Nanobody variants against a MaoC family dehydratase

A tryptophan in a loop was the most distinctive residue of this site on the target, a MaoC family dehydratase from the Terrabacteria group. Every structure and outcome described here came from computation, and none from measurement.

Target sequence: MQQGKTYQELNIGDRASLKKQITESDVFQFAAVSGDNNPLHLDEEYASRTRFQGRIAHGMLSASLISALIGTVLPGSGNIYVSQTLNFRAPVWFGDVIEAEVEVVEKMERFRVRLRTVCRNQDGVTVIDGEAIVLPPH

Starting nanobody (VHH) sequence: QVQLQESGGGLVQAGGSLRLSCAASGTIPDNYWWGWYRQAPGKEREFVATIFNYGRQRYADSVKGRFTISRDNAKNTVYLQMNSLKPEDTAVYYCAVQDFYSPDDDYWGQGTQVTVSS

In silico complex, binder last:
Amino acid sequence: MQQGKTYQELNIGDRASLKKQITESDVFQFAAVSGDNNPLHLDEEYASRTRFQGRIAHGMLSASLISALIGTVLPGSGNIYVSQTLNFRAPVWFGDVIEAEVEVVEKMERFRVRLRTVCRNQDGVTVIDGEAIVLPPH
Amino acid sequence: QVQLQESGGGLVQAGGSLRLSCAASGTIPDNYWWGWYRQAPGKEREFVATIFNYGRQRYADSVKGRFTISRDNAKNTVYLQMNSLKPEDTAVYYCAVQDFYSPDDDYWGQGTQVTVSS
Repeated sequence: MQQGKTYQELNIGDRASLKKQITESDVFQFAAVSGDNNPLHLDEEYASRTRFQGRIAHGMLSASLISALIGTVLPGSGNIYVSQTLNFRAPVWFGDVIEAEVEVVEKMERFRVRLRTVCRNQDGVTVIDGEAIVLPPH
Repeated sequence: QVQLQESGGGLVQAGGSLRLSCAASGTIPDNYWWGWYRQAPGKEREFVATIFNYGRQRYADSVKGRFTISRDNAKNTVYLQMNSLKPEDTAVYYCAVQDFYSPDDDYWGQGTQVTVSS
């Protein structure tokens, strides 16, 4: 397992990404572990009657890819995940491939780092945007 | 600001076809999608079809296989091809541009009448 970067090792413009296909199994497991059993995500008949016209993945499931990316890739292990903003821009359908991306945009006082965080689907559509504040080793 | 104008409605015999158009004035944000809805006299407005800006389509069960939604981004226009029309398809058809996360900001057209005679 690669050790994460320190504050001093991070540079503005550094970026990383990861991809995951969001499956029905993932959605059901997320519902079970989180307790988010909203029928919009689980019940096709119910979801078909909503403005979405079918089941969608939890927005927070897709957002969790940002956490995986921050915690295991950039900055990686050893950083403290301080805060995260999220704007949900488009639904995520079962089977969509979501690419999370983070970019270092600011190195701040008290060794904090601001990251731009985005998730896009396989068609290049932004499904989530936002920012994270992290505290890497220093 | 978005304004929507439907066209292509009219009177048609059962089994016939019509193609509805909906042209938008103004810029449609990327996070909006197009929808077609219909309302028969004395009934509530019901969903017909949706096309998302990335091309995915959804249809009401009552029109699957008969209706096709499509889009021409260059003309800022969405279409509804209606085949094998039935008298129960008679309604005013409305075009909408909708934000998944901002339902209070939906844009609606004025509607176009479709009448299917036996």

Numbering ran sequentially along each chain, without an antibody scheme. The tryptophan, Trp93, followed the target's Phe88 to Pro91 stretch, and the site also took in loops around Arg51 to Gln53 and Asp123 to Val125. Each variant was made from the template, meaning the best design so far, and compared with it.

1. Y101N, in CDR3, had a positive predicted effect. The tyrosine had rested against target Phe88, Arg89 and Ala90, whereas the smaller asparagine hydrogen-bonded to the backbone of Phe88. Binder Phe100 gained contact with target Phe88 and Arg89, and binder Asn31 with Arg89. The amide probably suited the backbone there while leaving room for its neighbours. This variant became the template.

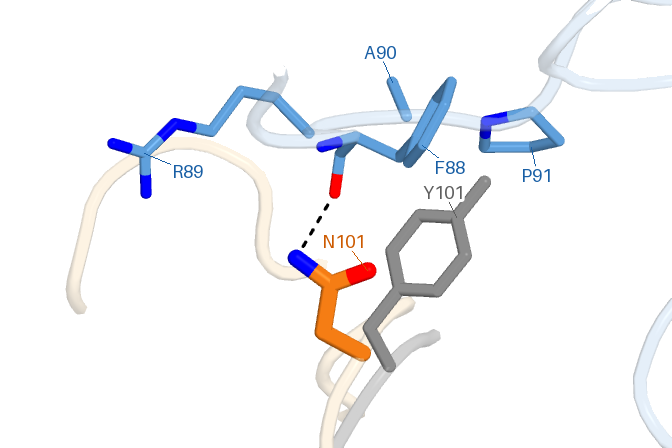
Y101N is shown beside target Phe88, Arg89, Ala90 and Pro91, with the old side chain in gray, the new one in orange and the target's residues in blue. In every panel, a dashed line is a polar contact in that particular model; only those that persist from model to model count as bonds in the text.

2. With R56K and R58K together in CDR2, the modelled interaction got stronger. Lys56 still lay against target Trp93 but lacked the arginine's salt bridge to Asp96. Lys58 kept the hydrogen bond to the backbone of target Gln53 and the contact with Trp93, and added packing against Gln53. Binder Asn31 lost its packing against target Arg89. The slimmer lysines may have fitted better around the tryptophan, though neither was tested alone. Both were carried forward.

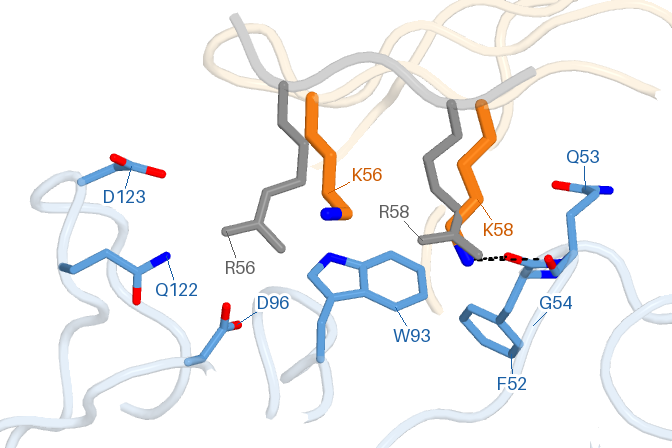
R56K and R58K are shown with target residues including Gln53, Trp93 and Asp96.

3. N31K, in CDR1, weakened the modelled interaction. The asparagine had only grazed target Arg89, and the lysine found no lasting contact. So small a difference explained little, although a positive charge near an arginine may have been unfavourable. The template kept Asn31.

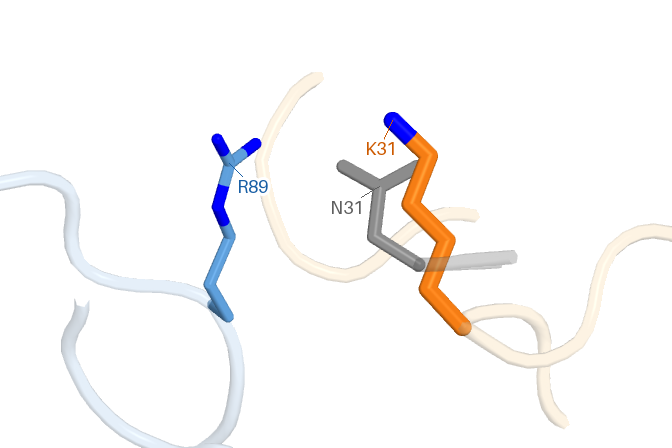
N31K is shown near target Arg89.

4. The predicted effect of W33E in CDR1 with T50Q in CDR2 was strongly negative. Binder Trp33 had leaned on target Phe52, while binder Thr50 had hardly reached target Gln53. The variant could not be placed on the target with confidence, so its contacts were unknown. Replacing an aromatic ring with a carboxylate beside a phenylalanine was a plausible cause, but the longer glutamine could also have contributed. Neither change was kept.

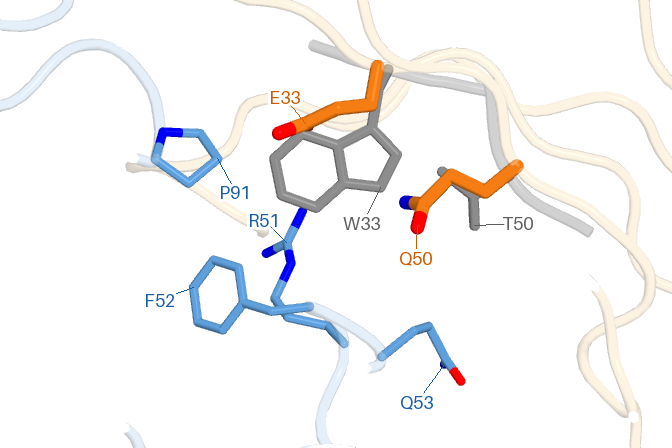
W33E and T50Q are shown with target Arg51, Phe52, Gln53 and Pro91.

5. Y54T, in CDR2, made the modelled interaction much stronger. The tyrosine had lain against target Val125, whereas the threonine sat against Pro91 and hydrogen-bonded to Trp93. Binder Asn53 gained a hydrogen bond to the backbone of target Arg89, binder Phe52 met the target's own Phe52, and binder Asn31 returned to Arg89. A short side chain offering both a methyl and a hydroxyl probably let CDR2 settle along this stretch. The variant became the template.

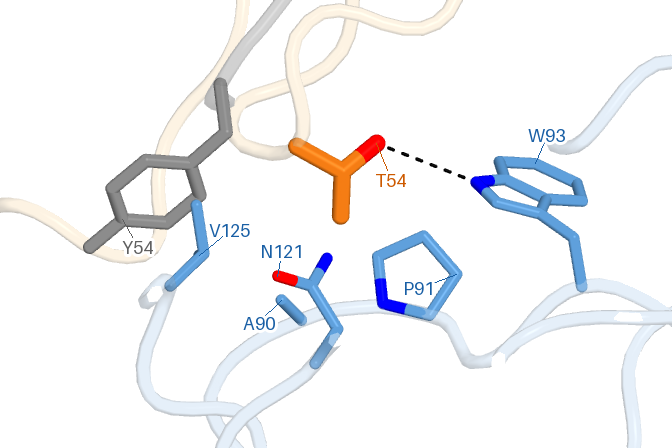
Y54T is shown with target Ala90, Pro91, Trp93, Asn121 and Val125, the old binder being laid onto the new pose.

6. D30S, in CDR1, was about neutral in its predicted effect. Aspartate and serine each just brushed target Arg89, which suggested that the negative charge had contributed little at this edge of the interface. The template kept Asp30.

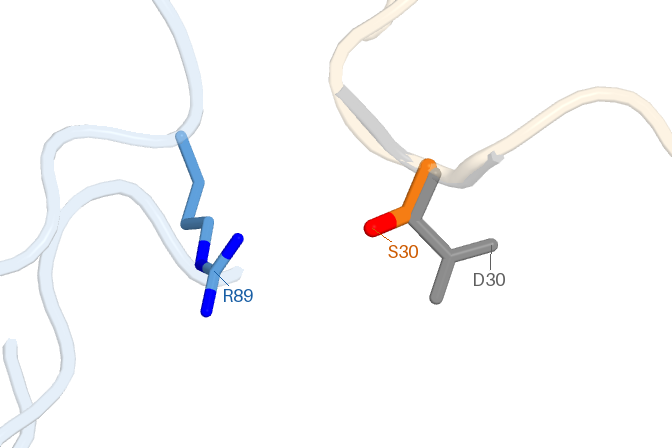
D30S is shown near target Arg89.

7. After W33F, in CDR1, the modelled interaction was essentially unchanged. The tryptophan had contacted target Phe52, and the phenylalanine lay against Arg51 instead. Binder Phe52 gained contact with target Pro91, and the backbone of binder Phe100 hydrogen-bonded to target Arg51. These gains may have offset the loss, making the smaller ring tolerable. Trp33 stayed in the template.

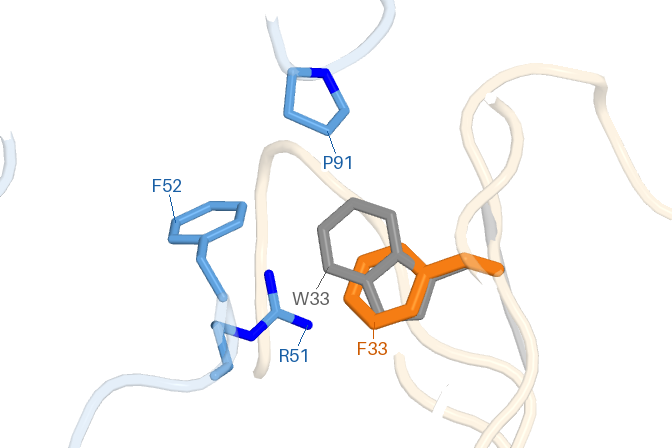
W33F is shown with target Arg51, Phe52 and Pro91.

8. T54R, in CDR2, had a large negative predicted effect. The arginine reached target Asp123, giving up the threonine's contact with Pro91 and its hydrogen bond to Trp93. Binder Asn53 lost its hold on the target's Arg89 backbone and Ala90, and met Val125 instead. Like the earlier tyrosine, arginine was probably too large to let the loop sit close. The change was dropped.

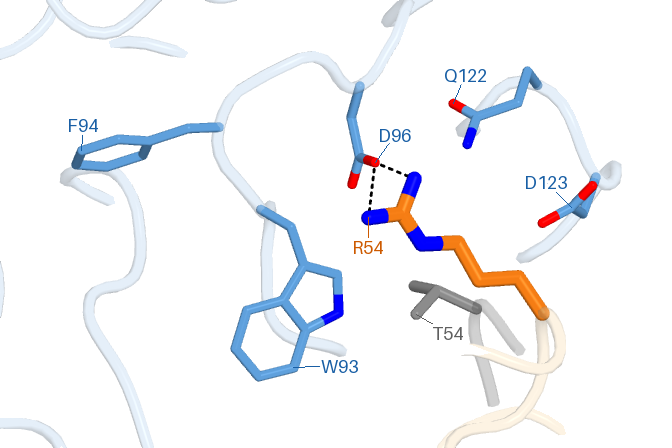
T54R is shown with target residues including Trp93, Asp96 and Asp123, the old binder being laid onto the new pose.

9. The modelled interaction became much weaker with N53L, in CDR2. The asparagine had hydrogen-bonded to the backbone of target Arg89 and rested against Ala90. Leucine, similar in size but without a polar group, contacted target Val125 instead. Binder Thr54 also lost target Pro91 and Trp93, suggesting that the amide had helped to position its neighbour. The template kept Asn53.

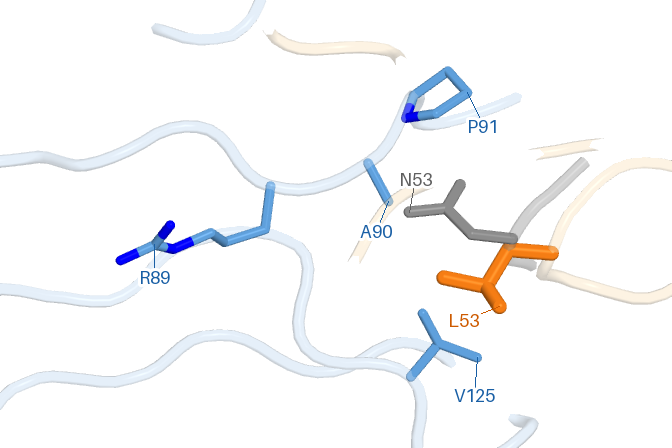
N53L is shown with target Arg89, Ala90, Pro91 and Val125.

10. T54W in CDR2, combined with N101S in CDR3, greatly weakened the modelled interaction. The new tryptophan spread over target Pro91, Trp93, Asp123 and Val125 but lacked the threonine's hydrogen bond. Binder Asn53 lost target Arg89 and Ala90, and the Phe52 residues of binder and target parted, although binder Phe100 gained a backbone hydrogen bond to target Arg51. Binder Asn101 had by now only skimmed target Phe88, and serine was similarly marginal near Arg51 and Phe88. Bulk at position 54 therefore seemed the likelier cause, though the changes were not separated. Both were discarded.

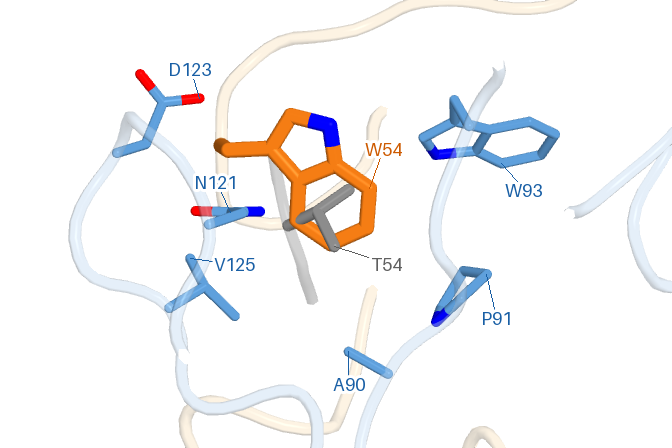
T54W is shown with target residues including Pro91, Trp93, Asp123 and Val125.

11. For F52G, in CDR2, the predicted effect was strongly negative. The binder's ring had bridged target Phe52 and Trp93, while glycine held no consistent contact, and the pose shifted. Binder Trp33 moved from target Phe52 to Trp93, and binder Asn53 lost target Arg89 and Ala90. New hydrogen bonds, from binder Asn31 to the target's Arg89 backbone and from binder Thr54 to target Asp123, did not compensate. The ring had probably helped to fix the binder's orientation, and it stayed in the template.

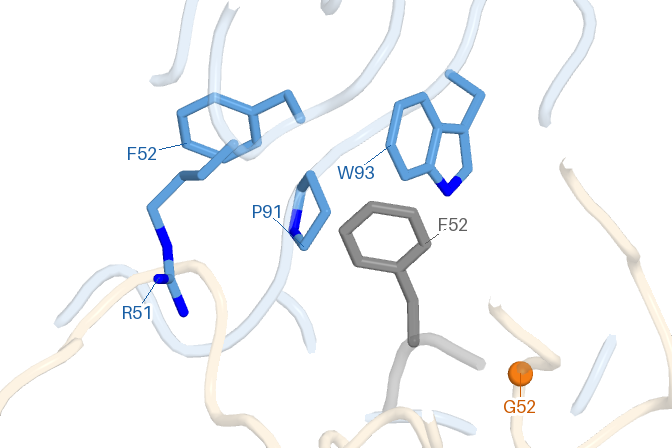
The binder's F52G is shown with target Arg51, Phe52, Pro91 and Trp93.

12. K58Y in CDR2 and P103W in CDR3 together left the modelled interaction far weaker. Tyr58 still lay against target Gln53 and Trp93 but lacked the lysine's hydrogen bond to the Gln53 backbone. Pro103 had rested on target Arg51, whereas Trp103 found no stable partner. Binder Thr54 lost target Pro91 and Trp93, and binder Phe100 lost target Arg89. Either bulky ring could have disturbed the fit, and neither was carried forward.

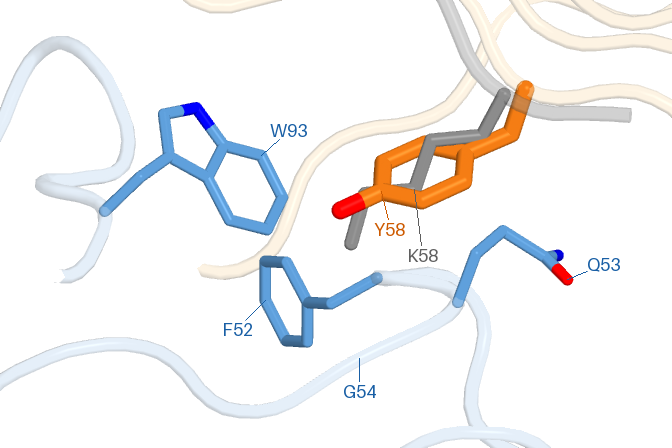
K58Y is shown with target Phe52, Gln53, Gly54 and Trp93.

13. Pairing K58L in CDR2 with F100D in CDR3 had a large negative predicted effect. Leu58 kept contact with target Gln53 but lost the backbone hydrogen bond and Trp93. Binder Phe100 had nestled among target Phe52, Phe88, Arg89, Ala90 and Pro91, of which aspartate retained only Phe52. Binder Trp33 gained target Pro91, but binder Thr54 and Pro103 lost their contacts. A small charged group probably suited this largely nonpolar patch poorly, although the leucine may have shared the blame. The template was left as it was.

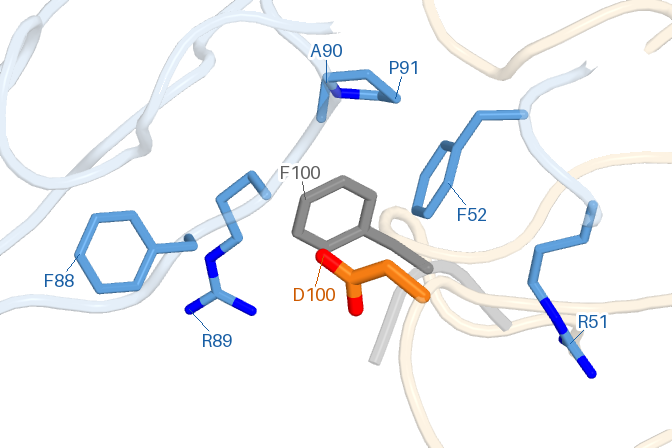
F100D is shown with target Arg51, Phe52 and Phe88 to Pro91.

14. N53P, in CDR2, made the modelled interaction much weaker. Proline, which has no hydrogen-bond donor, lost the asparagine's bond to the target's Arg89 backbone and its contact with Ala90, and only grazed Val125. Binder Asn31 picked up a bond to that backbone, but binder Thr54 again lost target Pro91 and Trp93. As with leucine, the missing amide was a likely cause, perhaps compounded by proline's rigidity. The change was dropped.

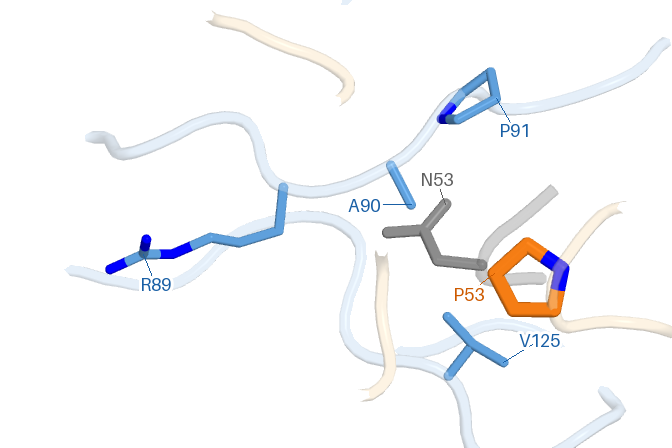
N53P is shown with target Arg89, Ala90, Pro91 and Val125.

15. With N53T and K58R, both in CDR2, the predicted effect was strongly negative. Thr53 gave up target Arg89 and Ala90 and scarcely reached Val125, and binder Thr54 lost target Pro91. Arg58 kept the packing and backbone hydrogen bond at target Gln53 but lost Trp93. The resemblance to the other changes at position 53 suggested that a short hydroxyl could not replace the amide, though the arginine's share was not isolated. Neither change was kept.

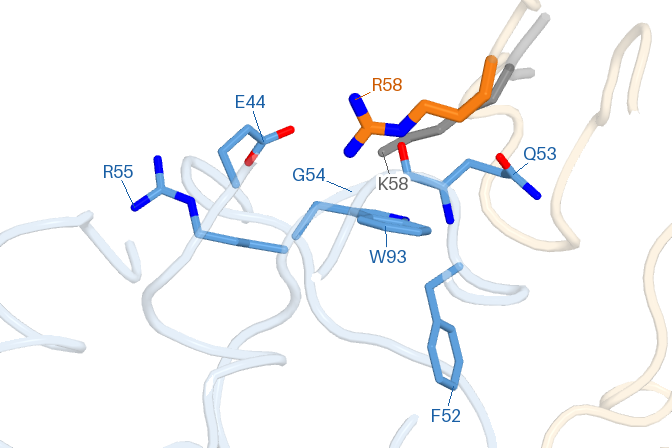
K58R is shown with target residues including Phe52, Gln53 and Trp93.

The best design was variant 5, which carried Y54T, R56K, R58K and Y101N. Its interface was predicted with confidence, and its modelled interaction was much stronger than that of the starting nanobody.

Final sequence: QVQLQESGGGLVQAGGSLRLSCAASGTIPDNYWWGWYRQAPGKEREFVATIFNTGKQKYADSVKGRFTISRDNAKNTVYLQMNSLKPEDTAVYYCAVQDFNSPDDDYWGQGTQVTVSS

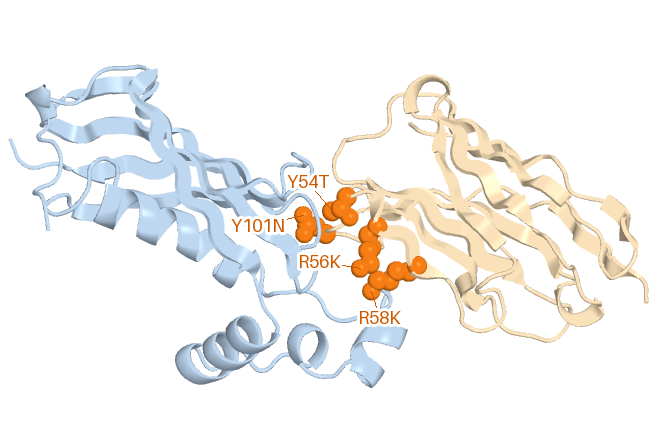
The whole final complex is shown with the target in pale blue, the binder in pale orange and the side chains that differ from the start as orange spheres.

Overall, the predictions favoured aromatic rings on the target's nonpolar patches and hydrogen bonds to its backbone. In CDR2 they favoured phenylalanine at 52 against target Phe52 and Trp93, asparagine at 53 for the Arg89 backbone, and a small, polar threonine at 54 for Pro91 and Trp93. Lysines at 56 and 58 were favoured as a pair beside target Trp93, with Lys58 also bonding to the Gln53 backbone. In CDR3, the preferred design placed Phe100 between target Phe52 and the Phe88 to Pro91 stretch, had asparagine rather than tyrosine at 101, and held target Arg51 through the binder's Asp99 backbone, Pro103 and an Asp106 salt bridge. CDR1 tolerated serine at 30 and phenylalanine at 33.

The predictions disfavoured bulk at binder position 54, loss of the amide at 53 or the ring at 52, and lysine at 31. Acidic residues at 33 or 100, tyrosine or leucine at 58, and tryptophan at 103 also looked best avoided, though that evidence came only from paired changes.